User: The target is a UTRA domain-containing protein from Streptomycetaceae.

Target sequence: MSINVTLAKESFTCGVPTEHESKTLKIGSAVPVIRYTRRHVAEDGRIVEVAFPIVRRGDTTVVEFDIPLD

Starting antibody Fv, numbered sequentially along each chain: VH: EVQLQESGPSLVKPSQTLSLTCSVTGDSITSGYWNWIRKFPGNKLEYMGYIDYSGITLYNPSLKSRISITRDTSKNQYYLQLNSVTTEDTATYYCARIIPNELMSYWGQGTTLTVSS VL: DVLMTQTPLSLPVSLGDQASISCRSSQSYIDSNGDPLFEWYLQKPGQSPKLLIYKASNRASGVPDRFSGSGSGTDFTLKISRVEAEDLGVYYCFQFGISSWTFGAGTKLELK

A model of the two together, with the target as the first chain:
Amino acid sequence: MSINVTLAKESFTCGVPTEHESKTLKIGSAVPVIRYTRRHVAEDGRIVEVAFPIVRRGDTTVVEFDIPLD
Amino acid sequence: EVQLQESGPSLVKPSQTLSLTCSVTGDSITSGYWNWIRKFPGNKLEYMGYIDYSGITLYNPSLKSRISITRDTSKNQYYLQLNSVTTEDTATYYCARIIPNELMSYWGQGTTLTVSS
Amino acid sequence: DVLMTQTPLSLPVSLGDQASISCRSSQSYIDSNGDPLFEWYLQKPGQSPKLLIYKASNRASGVPDRFSGSGSGTDFTLKISRVEAEDLGVYYCFQFGISSWTFGAGTKLELK
């Protein structure tokens, strides 16, 4: 009934583009892609939702985040 | 049908915190993505950020140090705070339900907020 | 960080004209089905923005078929086949990215 989401997991995976991905992104078939997903995980470990799936070319992708220092 | 309504002050002094409320009817804020957008004089739109159905937020990097989006699921409301405002934050503020690649979006009517001494 | 370049910024038309608005993005994003994470919005005078096109080419609910969107990669176009008075306003492109969602600067469609 009530599902407690306790964790959001963000994943970046690299792969070979599908034909459709290559065409839509306008990249060659040898250009890797990065697939980003965010999964919401319940307290019992079930994946409740796969949110916000995004694919982009991987050869120019930089991932940055800030880590606050005290 | 989903309806959103912004509320809050229409005038804020520089260096203060802008605080707005979005009241949602016709759907629960535990479903979907709940956004803040502003329109500057001259018609430029700026996406500010969201709080999603699980309470997870995304903020525009240009606002990241000043913005906070929170919610109260029992009131079906979500909130915008923007710290340390200047006159450049004068805009019409919209709350909206926007979900990537869905066929509908829902917007409030907007509220104009002026930052002035 | 995504830069969206929308052209033209102002588009004067006569009723019945065809209109074309272009948007270029510095980054290309698609969803897991391979559809562009790209939309068009219209804000009519005195109203809030409304979704016109999602997935670059799909009309939102209630949008007349005289509106068509096209494009992929980083180049996108909105066309209006016969402009009507109710189509006047400001058109915005919009893209969903991983760390940011971004609007274009807008194109004001107005009568000559």

Reply: All structures and binding outcomes here are computed predictions, not measurements.

User: The first step changes VH Pro100 to Tyr in CDR-H3, where the proline rests against target Phe52. Is that deleterious to binding?

Reply: Yes, it is predicted to be deleterious, so the starting design remains the running best. The variant has no reliable placement on the target. Proline's compact, rigid ring may shape this loop in a way tyrosine cannot.

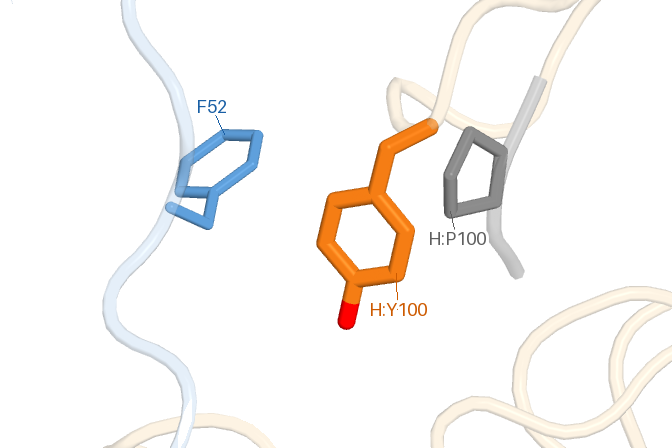
VH Pro100 to Tyr beside target Phe52, with the old side chain gray, the new one orange and target residues blue. Dashes in these pictures mark polar contacts in a single prediction; the description keeps to bonds found in a majority of the models.

User: Would VL Tyr29 to Phe, Ile30 to Leu and Leu37 to Phe, all in CDR-L1, make the binder better? Tyr29 lies against target Ile54 and Arg56, and Leu37 against Ile54. Ile30 contacts target Glu21, Thr24, Leu25 and Val55, and pairs with Val55 through a backbone hydrogen bond.

Reply: Probably not; it looks worse in the prediction, with no dependable binding position. Isoleucine's branching suits an extended backbone, so leucine might weaken that pairing, but the three replacements cannot be separated.

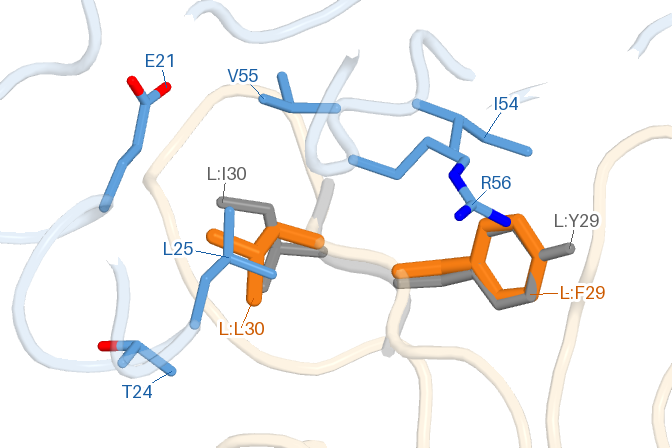
VL Ile30 to Leu and Tyr29 to Phe near target Leu25, Ile54, Val55 and Arg56.

User: VL Ser32, in CDR-L1, sits against target Pro53. Does Ser32 to Leu bring about stronger binding than that of the running best?

Reply: No, predicted binding weakens, and the docking becomes uncertain. A bulky, nonpolar side chain may be a poor fit where a small polar one meets this target loop.

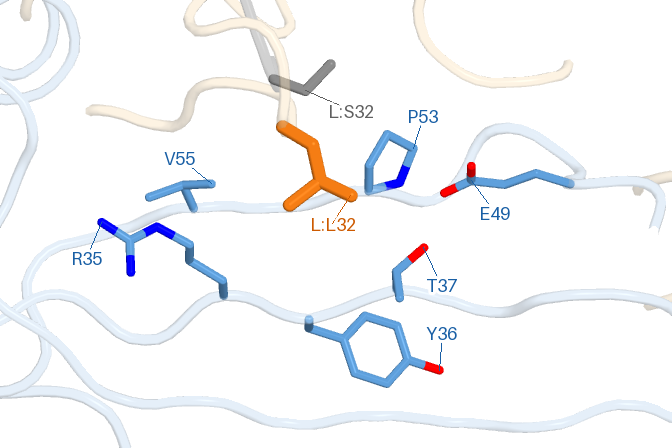
VL Ser32 to Leu near target Pro53 and Val55.

User: VL Gly97, in CDR-L3, only grazes target Phe52 and Ile54. Does Gly97 to Leu compromise binding?

Reply: Yes, the modelled binding is compromised, and no convincing complex emerges. Light contact need not mean spare room: glycine may allow a close approach or a backbone shape that larger residues disturb.

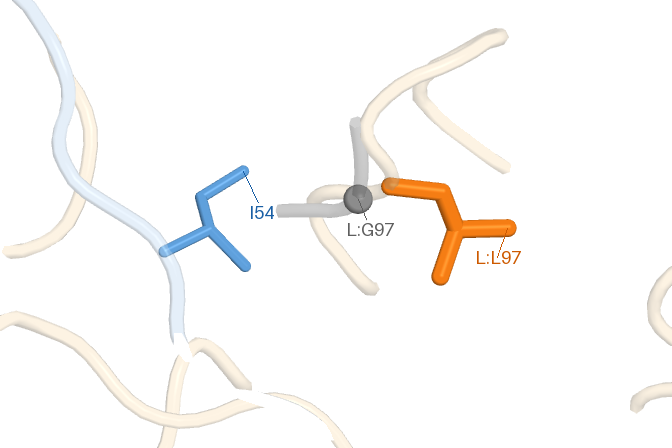
VL Gly97 to Leu beside target Ile54.

User: Is combining VH Tyr50 to Asp, VL Gly34 to Asp and VL Trp101 to Ser deleterious? Tyr50, in CDR-H2, hydrogen-bonds to target Arg38. Gly34, in CDR-L1, bonds through its backbone to target His20 and Thr24, and Trp101, in CDR-L3, leans on target Phe52.

Reply: Yes, the prediction is unfavorable, with no trustworthy pose. Losing two aromatic rings could hollow out the interface, while Asp34 would bring negative charge near target Glu21. Any of these could contribute.

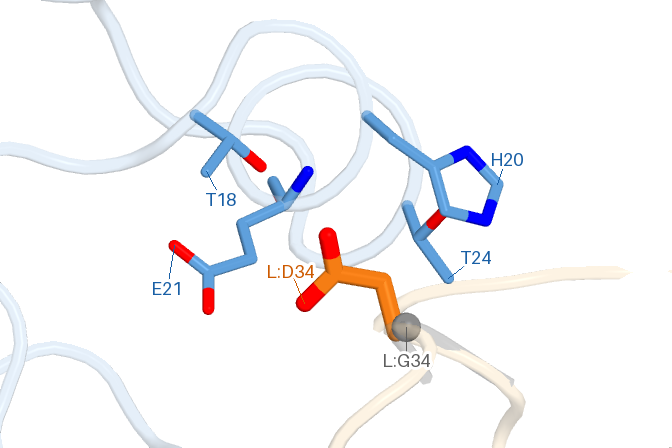
VL Gly34 to Asp, overlaid on the earlier pose, near target His20, Glu21 and Thr24.

User: Would VL Ile30 to His with VL Gly97 to Phe make the binder better? Ile30 sits between the target's helix and Val55, and Gly97 skims target Phe52 and Ile54.

Reply: Probably not; the computed result is worse and the placement unclear. A polar ring may suit target Leu25 and Val55 poorly, and phenylalanine may crowd position 97, though neither is tested alone.

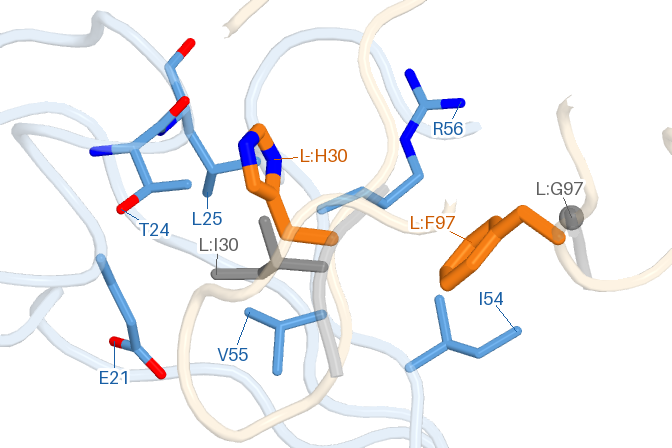
VL Ile30 to His and Gly97 to Phe, overlaid on the earlier pose, near target Leu25, Ile54 and Val55.

User: Does VH Tyr50 to Phe with VL Gly34 to Asp bring about stronger binding? The original residues hydrogen-bond to target Arg38 and to target His20 and Thr24, respectively.

Reply: No, binding is expected to weaken, and the pose is again unresolved. Phenylalanine keeps the ring but lacks the hydroxyl that can bond to arginine. Asp34 is also present, however, so the hydroxyl's value remains unclear.

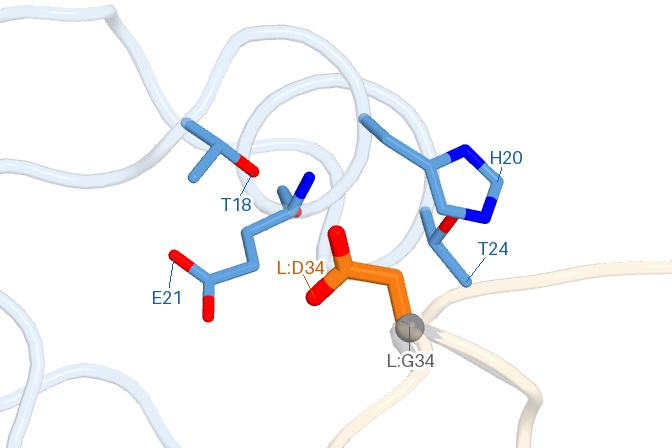
VL Gly34 to Asp, superimposed on the earlier pose, beside target Thr18, His20, Glu21 and Thr24.

User: Does pairing VL Ser32 to Leu with VL Gly97 to Phe compromise binding? The serine touches target Pro53, and the glycine brushes target Phe52 and Ile54.

Reply: Yes, it compromises predicted binding, leaving no credible arrangement. Leu32 is already unfavorable alone, so this shows only that Phe97 does not rescue it.

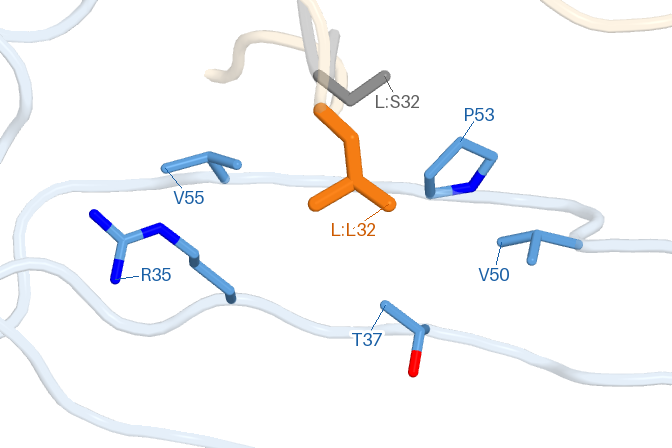
VL Ser32 to Leu near target Val50, Pro53 and Val55.

User: VL Ser28, in CDR-L1, lightly touches target Thr24, Leu25, Val55 and Arg56. Is Ser28 to Ala deleterious?

Reply: No; it is predicted to be advantageous and becomes the running best. Ala28 still only skims target Leu25, Val55 and Arg56. However, VL Gln27 and Ile98 now pack against Arg56, and VL Tyr29 hydrogen-bonds to it. Dropping a hydroxyl beside nonpolar residues may let the loop settle more comfortably.

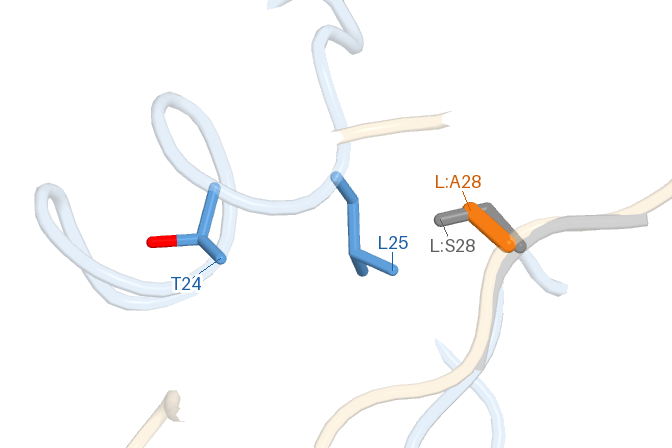
VL Ser28 to Ala near target Thr24 and Leu25.

User: Would VH Tyr50 to Asn with VH Ile56 to Phe, both in CDR-H2, make the binder better? Tyr50 bonds to target Arg38 and now also meets Phe52; Ile56 lies against target Ala8 and His40.

Reply: Probably not; the model looks worse. Asn50 makes no consistent target contact, Phe56 keeps only Ala8, and VH Tyr33 loses its hydrogen bond to target Arg38. Asparagine is probably too short to stand in for tyrosine, though Phe56 may share the blame.

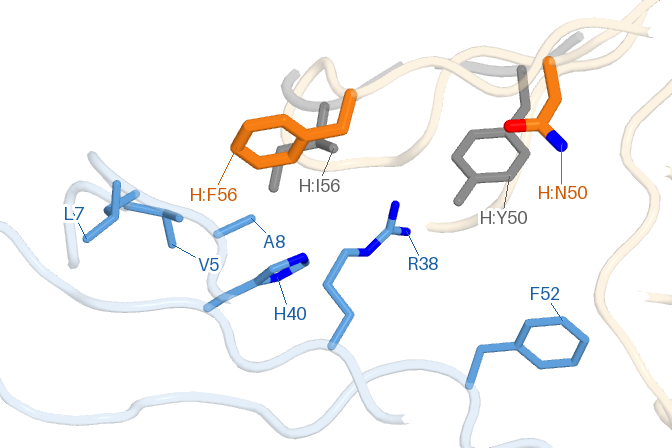
VH Ile56 to Phe and Tyr50 to Asn near target Ala8, Arg38, His40 and Phe52.

User: Does VL Tyr29 to Phe with VL Asp31 to Met bring about stronger binding? Tyr29 packs against target Ile54 and Arg56 and bonds to the latter, while Asp31 grazes target Pro53 and Val55.

Reply: No, predicted binding weakens sharply. Phe29 keeps the packing without the hydrogen bond. Met31 presses against target Pro53, and VL Ser32 gains a backbone bond there, but VL Gly34 loses its bond to target Thr24 and VL Pro36 its packing on it. Together, the replacements may draw CDR-L1 away from the helix.

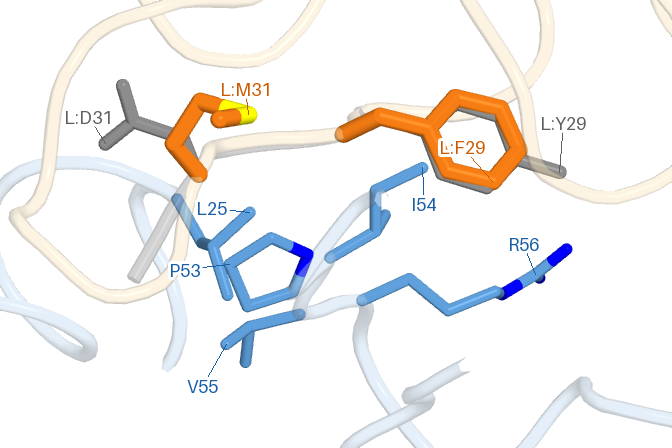
VL Tyr29 to Phe and Asp31 to Met near target Pro53, Ile54, Val55 and Arg56.

User: Does VH Tyr53 to His with VH Leu103 to Glu compromise binding? Tyr53, in CDR-H2, packs against and hydrogen-bonds to target His40 and Glu49. Leu103, in CDR-H3, has no consistent target contact.

Reply: No, it's a predicted improvement, and the pair joins Ala28 in the running best. His53 keeps both interactions with target Glu49 but leaves His40, Glu103 makes no steady contact, and VL Tyr29 loses its bond to target Arg56. These contacts do not explain the gain, and neither replacement can claim it alone.

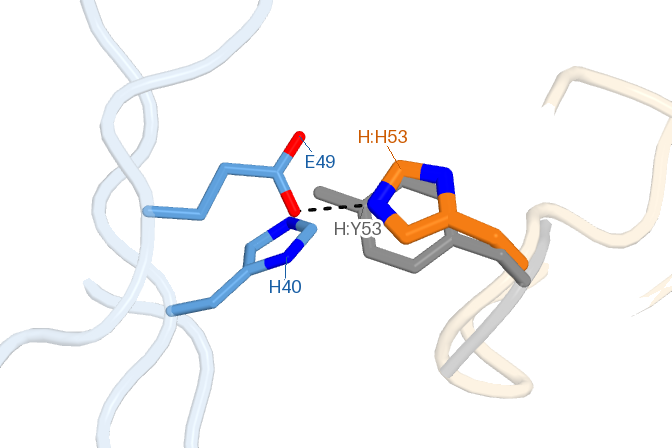
VH Tyr53 to His beside target His40 and Glu49.

User: VL Leu37 rests against target Ile54. Is Leu37 to Arg deleterious?

Reply: No, it is predicted to be about neutral, so leucine stays. Arg37 still packs against Ile54, plausibly through the nonpolar part of its side chain. VL Tyr29 bonds to target Arg56 again and VL Ser32 to the backbone of target Pro53, while VL Trp101 loses target Phe52. These shifts may cancel out.

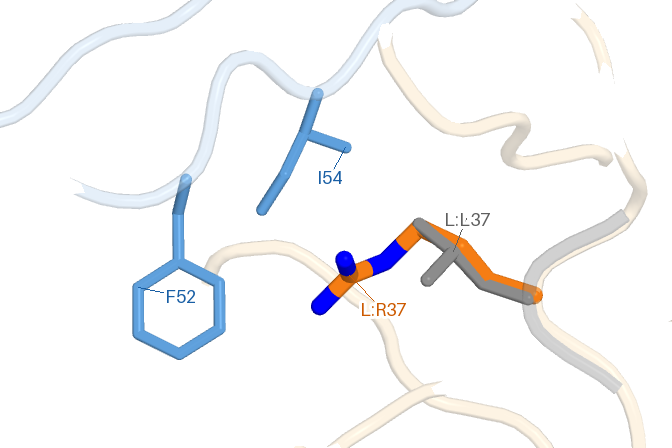
VL Leu37 to Arg near target Phe52 and Ile54.

User: Would VH His53 to Ser, VL Ser32 to Asn and VL Pro36 to Phe make the binder better? His53 bonds to and packs against target Glu49, Ser32 touches target Pro53, and Pro36 now has no stable contact.

Reply: Probably, yes; the prediction improves, and all three enter the running best. Ser53 hardly reaches Glu49, and Asn32 keeps Pro53. Phe36 packs against target Thr24, which loses its bond to VL Gly34 and its contact with framework VL Ser72. The ring may cover the helix better, and asparagine stays polar where leucine fared poorly, but individual contributions are unknown.

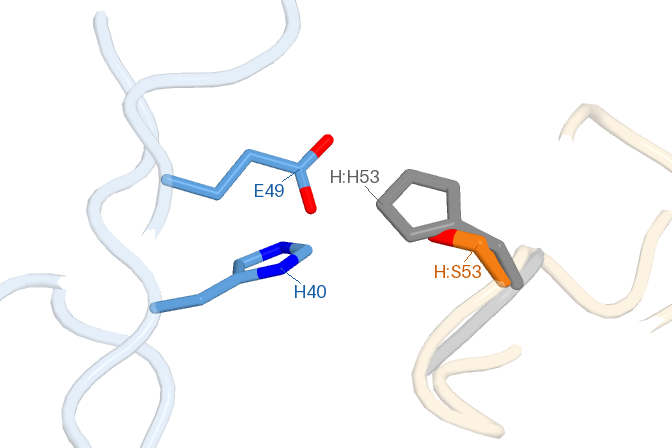
VH His53 to Ser near target His40 and Glu49.

User: Does VH Tyr33 to Phe with VL Gly97 to Leu bring about stronger binding? Tyr33, in CDR-H1, now only brushes target Arg38, Ala51 and Phe52, and Gly97 skims target Phe52 and Ile54.

Reply: No, the computed binding is far weaker. Phe33 packs against target Phe52, and VL Gln27 and Tyr29 gain hydrogen bonds to target Thr60 and Arg56, while Leu97 merely grazes Ile54. Those contacts do not account for the drop. Leu97 is a suspect, having been unfavorable alone, but Phe33 may contribute.

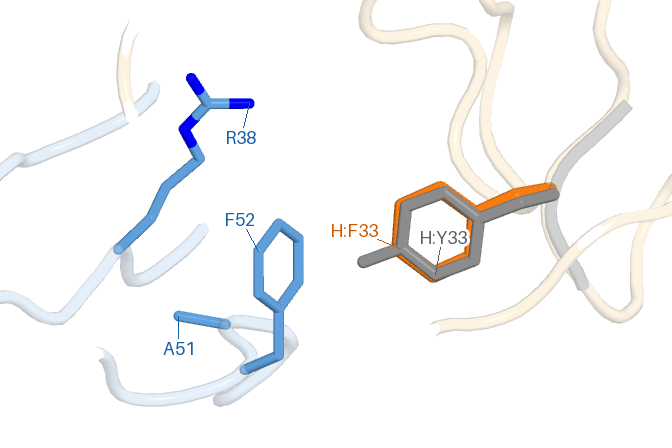
VH Tyr33 to Phe near target Arg38, Ala51 and Phe52.

User: Does VH Pro100 to Ile with VL Ile98 to Phe compromise binding? Pro100 meets target Phe52, and Ile98, in CDR-L3, nestles against target Phe12, Tyr36 and Ile54.

Reply: Yes, it compromises predicted binding, and neither is kept. Ile100 retains Phe52, and Phe98 adds target Ile34 and Arg56 to its partners. VH Tyr50 also gains packing on target Phe52 and VL Gln27 on target Arg57, and VL Tyr29 bonds to Arg56. The added contact leaves the loss unexplained; giving up proline's rigidity or overfilling the site at position 98 could be responsible.

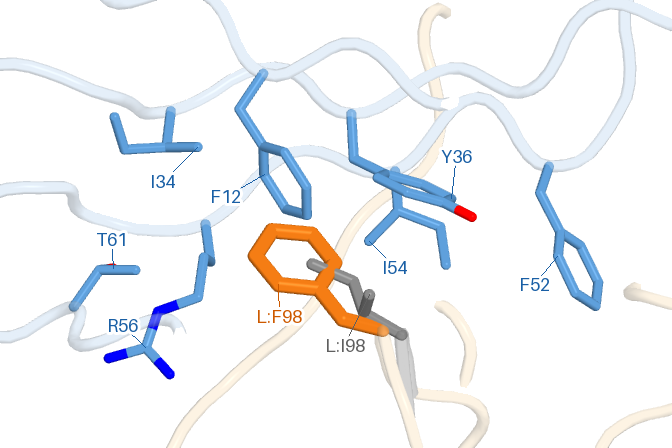
VL Ile98 to Phe among target Phe12, Ile34, Tyr36, Ile54 and Arg56.

User: Which design is best overall?

Reply: The one carrying VH Tyr53 to Ser and Leu103 to Glu, with VL Ser28 to Ala, Ser32 to Asn and Pro36 to Phe. It is predicted to be far better than the start, with moderate confidence in its interface.

Final sequence: VH: EVQLQESGPSLVKPSQTLSLTCSVTGDSITSGYWNWIRKFPGNKLEYMGYIDSSGITLYNPSLKSRISITRDTSKNQYYLQLNSVTTEDTATYYCARIIPNEEMSYWGQGTTLTVSS VL: DVLMTQTPLSLPVSLGDQASISCRSSQAYIDNNGDFLFEWYLQKPGQSPKLLIYKASNRASGVPDRFSGSGSGTDFTLKISRVEAEDLGVYYCFQFGISSWTFGAGTKLELK

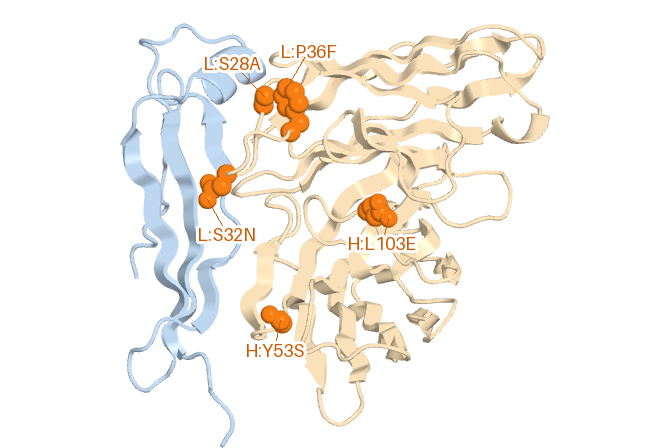
The final complex, with the target pale blue, the binder pale orange and side chains differing from the start as orange spheres.

User: What does this target want from a binder?

Reply: The predictions favor nonpolar packing along the target's Phe52 to Arg56 stretch. VH Pro100 and VL Trp101 meet Phe52, VL Tyr29, Leu37 and Ile98 gather around Ile54, and VL Ile30 pairs with Val55's backbone while reaching Leu25. At the target's helix, VL Gly34 and Gly73 make backbone bonds to His20 and Thr24, and VL Phe36 covers Thr24.

The polar side favors partners for target Arg38, namely VH Tyr50's hydrogen bond and Asp52's salt bridge, with VH Ser54 and Ile56 at target His40. VH position 53 appears not to need a ring, and VL position 37 tolerates arginine.

The predictions also favor alanine at VL 28, a modest polar residue at VL 32 and glycine at VL 97. They argue against leucine at those last two positions and tyrosine at VH 100. Replacing VH Tyr50 or VL Tyr29, Ile30 or Gly34 also looks risky, although that evidence comes only from combined replacements.